Q: The target is hydroxymyristoyl-ACP dehydratase from Streptomyces: MGTTTYPVRPGARRMPLVAVDDVRAAGKGFVGRKTIDPGDPYLRGHFPSLTVYPGVFLVESLQQMLEVHLDGALGGVELVELGSVRFSRPALAGDEVVIEAEVDGDRGRLVTKATCSSGGQRLARITATWRCRP

The starting minibinder is: SEDKFPIHIIVQRYPSGIIEVDAIVTSNVSRDEVIEAIKEALREVGIDPDSEELQEQLKEIPDFKSNGKVIIALLVEPGGSFVLRVLR

Predicted complex (target, then binder):
């Protein structure tokens, strides 16, 4: 039967970014995937010859993947601190982004150490601290 | 929130020549504060923060009265064109 749907009205100009396709557990963390959709409303209007998934959208992907990993915790998580972020290479339309994250801590303070890659090439490293919402 | 820095700025130069100036806003701050932080980052990388094209794009930045996370991505191509994206 149907899965999660986002509310969409005919003619709406804005839709929530869906920054995760799949998450599976791996050790104490997870591996998440997102294929960059060139038709995504948040990516429209990019430069004529190149559609870029902004590096900071990888932080949104990490958050959404963490929320899926935590079994969709009802309040989700909030970003407490962005410890370090290094973007090496942009993700482009059509790329499959893989985020491998180690997760440490508890609901009051979770730390993710994530490596983002596509096609075996590193896109980013992100360390962030989160708190589960009540 | 326990976030000590309500505005996180990240600047990235790509081999293509594209410059990305990102802002992550994690607490309720004024729109003007966020815009000024972005402009200062642009000055640091040698981009004119007062160009007419940029001013039109900055109009898309909302008033940050919400307690949620807001992500802003500003992409600048070598020719000076801007693309702004805002996630709430």
């Amino acid at each position: 039967m149907g899965t999660t749907t986002y509310p969409v009205r005919p003619g709406a100009r804005r839709m929530p970014l869906v920054a995760v396709d799949d998450v599976r557990a791996a050790g104490k963390g997870f591996v998440g995937r997102k294929t960059i959709d060139p038709g995504d409303p948040y990516l429209r209007g990019h430069f004529p010859s190149l559609t870029v998934y902004p590096g900071v959208f990888l932080v949104e992907s990490l958050q959404q993947m963490l929320e899926v990993h935590l079994d969709g915790a009802l309040g989700g998580v909030e970003l407490v601190e962005l410890g370090s972020v290094r973007f090496s290479r942009p993700a482009l339309a059509g790329d499959e982004v893989v985020i491998e994250a180690e997760v440490d801590g508890d609901r009051g303070r979770l730390v993710t150490k994530a490596t983002c890659s596509s096609g075996g090439q590193r896109l980013a490293r992100i360390t962030a601290t989160w708190r589960c919402r009540p | 929130s326990e976030d000590k820095f309500p505005i996180h700025i990240i600047v990235q130069r790509y081999p293509s020549g594209i410059i990305e100036v990102d802002a992550i806003v994690t607490s309720n701050v004024s729109r003007d504060e966020v815009i000024e932080a972005i402009k200062e980052a642009l000055r640091e990388v040698g981009i004119d923060p007062d160009s007419e094209e940029l001013q039109e794009q900055l109009k898309e930045i909302p008033d940050f009265k919400s307690n949620g996370k807001v992500i802003i991505a500003l992409l600048v191509e070598p020719g000076g064109s801007f693309v702004l994206r805002v996630l709430r």

A: All structures here, and all verdicts on binding, are computed rather than measured.

Q: What do the binder mutations S81P and R88L do?

A: The predicted effect is neutral, so the starting design remains the incumbent. Proline 81 rests against target F47, which serine only grazes, while loop position 88 makes no lasting contact either way.

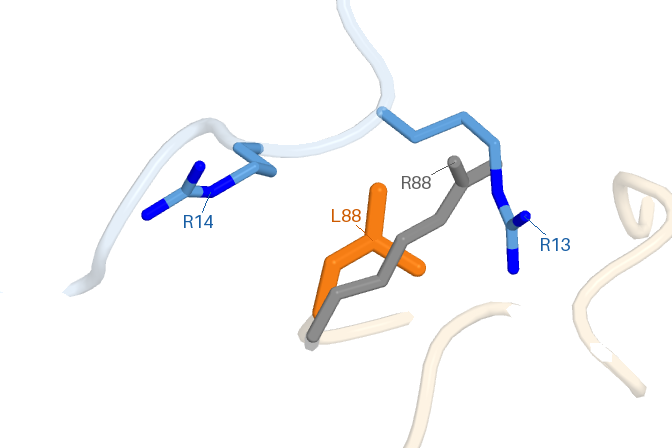
R88L near target R13 and R14, with the old side chain gray, the new one orange and target residues blue. Dashes in these pictures mark polar contacts in a single prediction; the text follows the consensus of the predictions, so the two can differ.

Q: And H8S with L87F?

A: They are expected to reduce affinity and are dropped. Position 8 still touches target L82. On strand 4, phenylalanine 87 trades target L17 and E60 for M15, H46 and F47, and the binder shifts, perhaps to accommodate the ring.

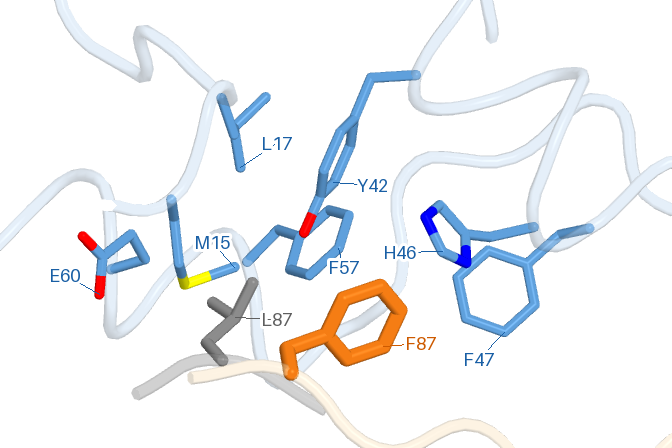
L87F among target M15, L17, Y42, H46, F47, F57 and E60.

Q: What about E20R and L75I?

A: The predicted effect is strongly negative, with no reliable binding pose. In the incumbent, E20 on strand 2 hydrogen-bonds to the target backbone at G55 and V56, and binder L75 meets target F47. Arginine probably cannot replace a carboxylate that accepts bonds from backbone amides, though L75I may contribute.

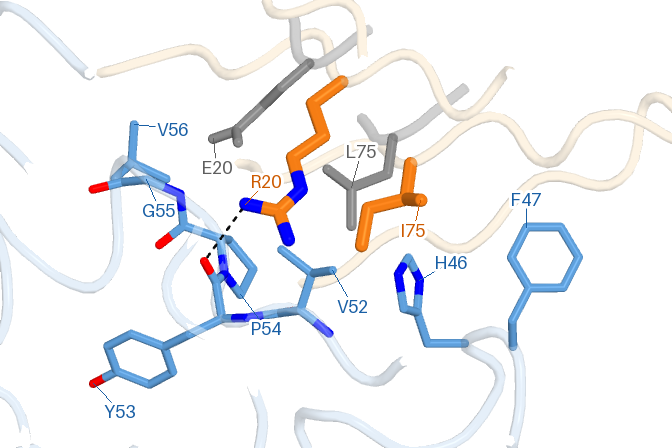
E20R and L75I beside target F47, G55 and V56.

Q: How do S1R and E77I fare?

A: This step is expected to reduce affinity. Position 1 stays unengaged, while position 77 on strand 3 moves from target F47 to L50. Binder L75 also loses target F47, so poorer coverage of that ring may matter.

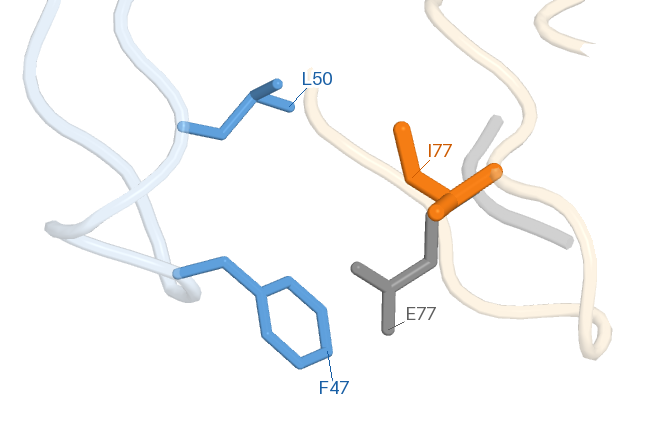
E77I with target F47 and L50.

Q: Suppose E77I comes with D22E instead?

A: Affinity is expected to fall sharply, and the binder cannot be placed with confidence. Its D22, on strand 2, hydrogen-bonds to the backbone of target V56. Since E77I allows a pose in the previous step, glutamate's extra length is the likelier problem.

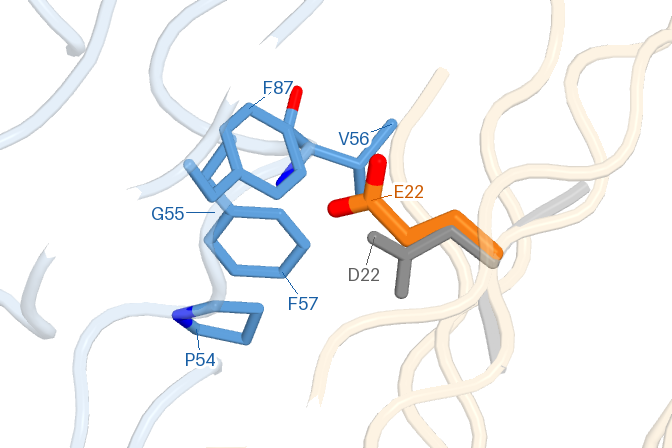
D22E laid onto the earlier design's pose, near target G55, V56 and F57.

Q: What happens with E20I and R85Q?

A: The predicted effect is negative. Isoleucine 20 still touches target P54, but its side chain cannot hydrogen-bond. Glutamine 85 lies against target Y42 and H46, without arginine's bonds to the backbone of target Y42 and R44. The binder shifts, plausibly because both anchors are gone.

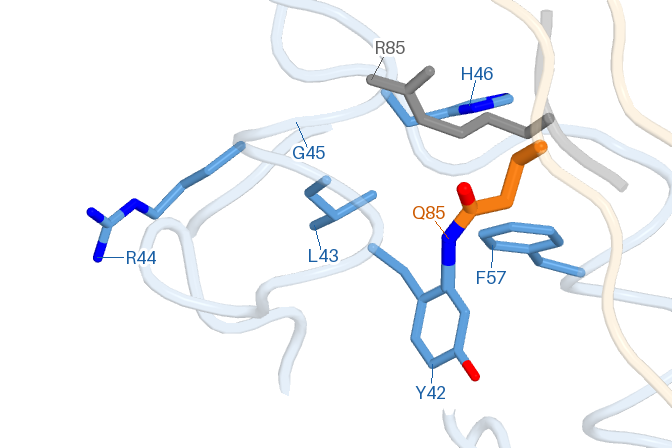
R85Q beside target Y42, R44 and H46.

Q: And Q12R with V83S?

A: They are expected to enhance affinity greatly, and this design becomes the incumbent. On strand 1, position 12 stays against target F87, but its hydrogen bond moves from that residue's backbone to that of target R89. On strand 4, serine 83 touches target H46 as well as F47. Binder K4 also gains a salt bridge to target E78, although binder E20 loses its bond to target V56. Arginine's reach and serine's small polar side chain may both help, but their shares are unknown.

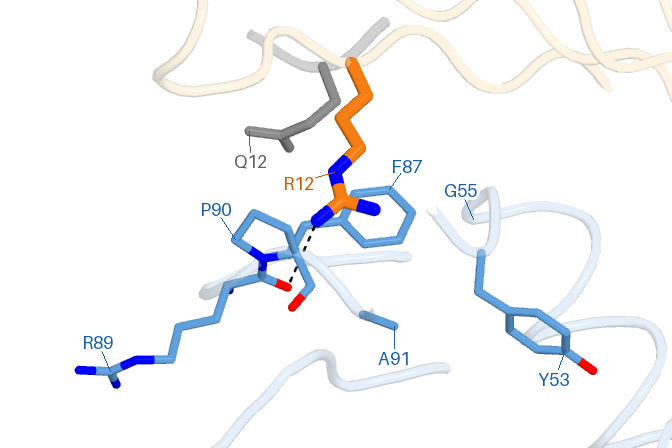
Q12R with target F87, R89 and P90.

Q: What do S1W and R85V do to this incumbent?

A: Their predicted effect is negative. Position 1 loses a glancing contact with target R131. Valine 85 still touches target H46, but gives up the hydrogen bond to it and the contact with target Y42, suggesting it is too short and nonpolar.

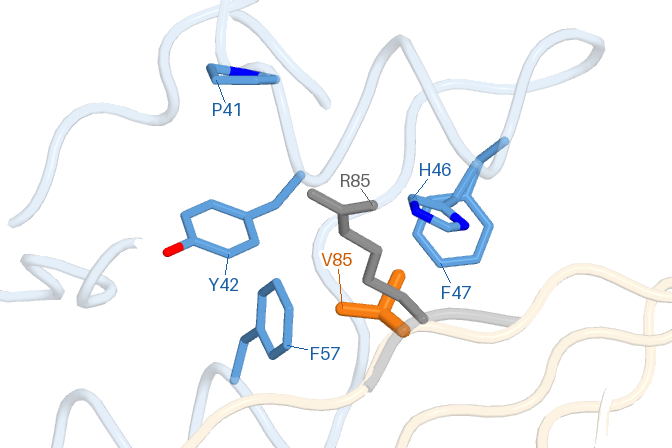
R85V near target Y42 and H46.

Q: How about E20W and R85P?

A: A large reduction in affinity is expected, and no dependable pose emerges. The side chains that bond to target G55 and H46 are both replaced. Tryptophan may also crowd the site, and proline may disrupt strand 4.

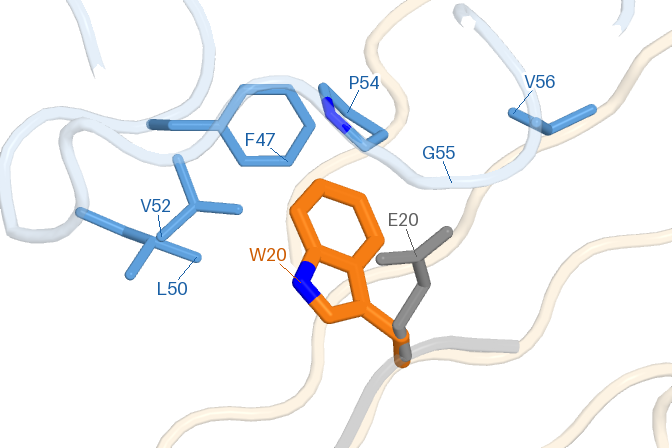
E20W beside target P54, G55 and V56.

Q: What comes of K4R with E77L?

A: The predicted effect is strongly negative. Although it keeps the charge, arginine 4 loses lysine's salt bridge to target E78, and neighboring binder F5 loses its backbone bond to target V80. Leucine 77 picks up target F47. Release of the binder's N-terminal loop may outweigh that gain.

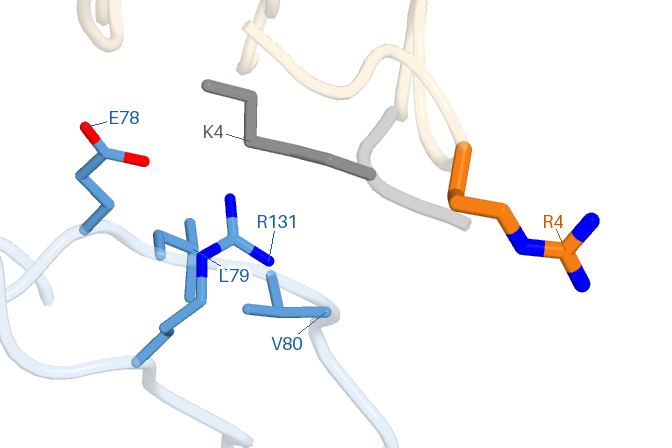
K4R with target E78, V80 and R131.

Q: And R12E with S83V?

A: This pair is expected to reduce affinity. Glutamate 12 bonds to the backbone of target F87 rather than R89, as the original glutamine does, while valine 83 keeps target H46 and F47. Both positions change together again, so neither is isolated.

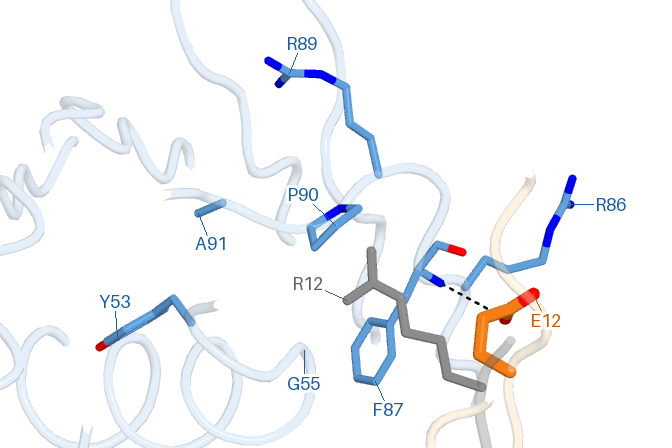
R12E near target F87, R89 and P90.

Q: What about D22N and A23M?

A: Predicted affinity drops steeply. Yet asparagine 22 bonds to the backbone of both target G55 and V56, and position 23 only brushes target V56 either way. Binder K4 loses its salt bridge, but the local contacts do not explain the result.

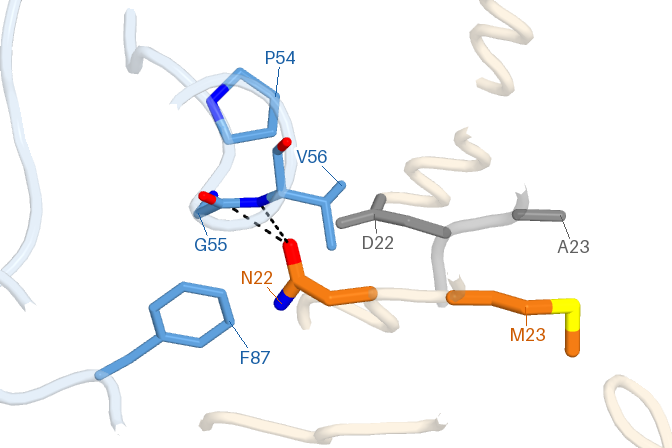
D22N and A23M beside target G55, V56 and F87.

Q: How does S83D with V86L compare?

A: It is expected to reduce affinity greatly. Aspartate 83 retains target H46 and F47, and position 86 still hardly reaches target Y42. A charge may be costly to bury against those rings, and binder K4 again loses its salt bridge.

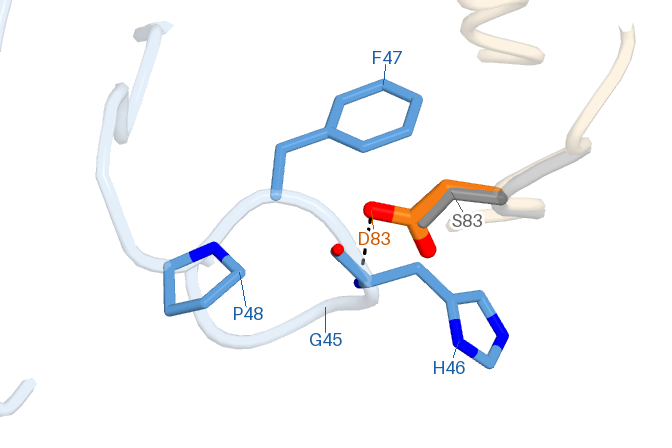
S83D with target H46 and F47.

Q: What do N28D and A73V do?

A: The predicted effect is positive, and both pass into a new incumbent. Loop position 28 has no stable target contact before or after. On strand 3, valine 73 keeps alanine's contact with target P54 and adds H46. It may fill spare room there, though a contribution from N28D cannot be excluded.

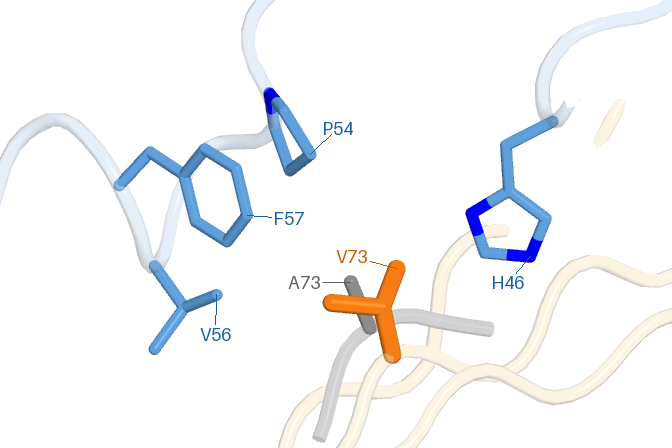
A73V near target H46 and P54.

Q: And S66D with K69F?

A: They are expected to reduce affinity severely, leaving the binder's placement uncertain. In the incumbent, S66 is unengaged, but K69 in the same loop forms a salt bridge with target E60 and a hydrogen bond with target Q63. Phenylalanine can supply neither, which is the likelier cause.

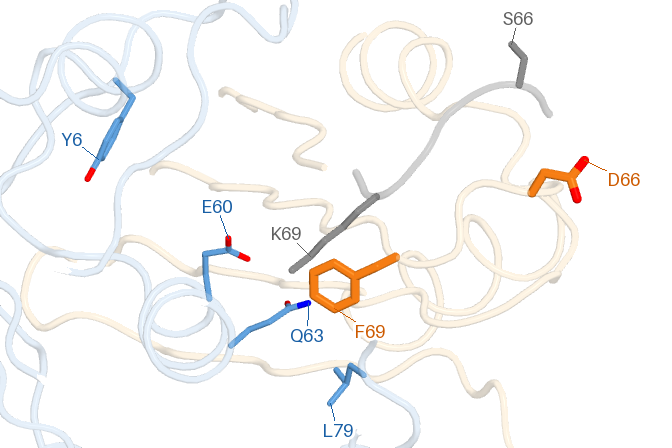
K69F and S66D with target E60, Q63 and L79.

Q: What about I10M and E20V?

A: The predicted effect is strongly negative, with no trustworthy pose. The incumbent's I10 sits against target V56, L82 and F87, where methionine may fit less well. Valine 20 cannot make glutamate's bond to target G55. Either mutation could be responsible.

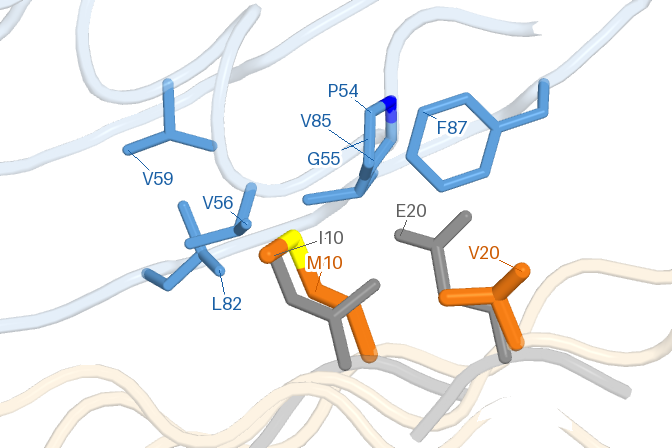
I10M and E20V among target G55, V56, L82 and F87.

Q: Which design comes out best overall?

A: The one carrying Q12R, N28D, A73V and V83S. Its interface is modelled with confidence, and its predicted affinity is far above the starting design's: SEDKFPIHIIVRRYPSGIIEVDAIVTSDVSRDEVIEAIKEALREVGIDPDSEELQEQLKEIPDFKSNGKVIIVLLVEPGGSFSLRVLR

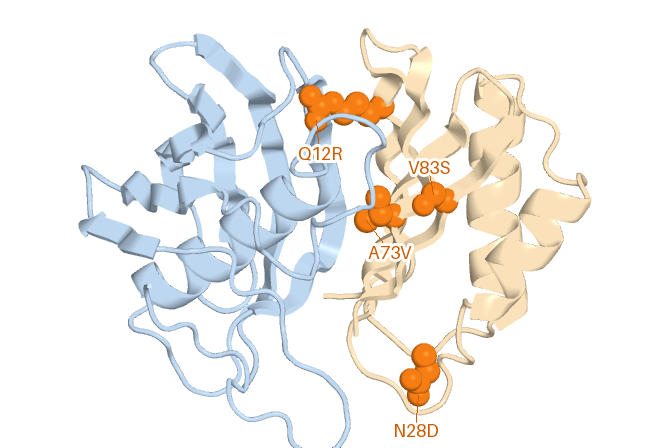
The final complex, with the target pale blue, the binder pale orange and side chains that differ from the start as orange spheres.

Q: What does this target want from a binder?

A: The predictions favor polar side chains that reach the target's backbone: binder R12 to target R89, E20 to target G55, D22 to target V56, and R85 to target Y42 and R44. They also favor a small, neutral serine at 83, bonding to target H46, and lysine at 69, pairing with target E60.

Around these, they favor nonpolar contact: binder I10, I24 and I71 on target V56, V73 on target H46 and P54, binder Y14, I18 and L75 on target F47, and L87 on target Y42 and F57.

They disfavor replacing binder E20, K69 or R85, adding a charge at 83 or a ring at 87, and even conservative swaps such as D22E, D22N and K4R. Because the mutations come in pairs, each of these single-position lessons remains an inference.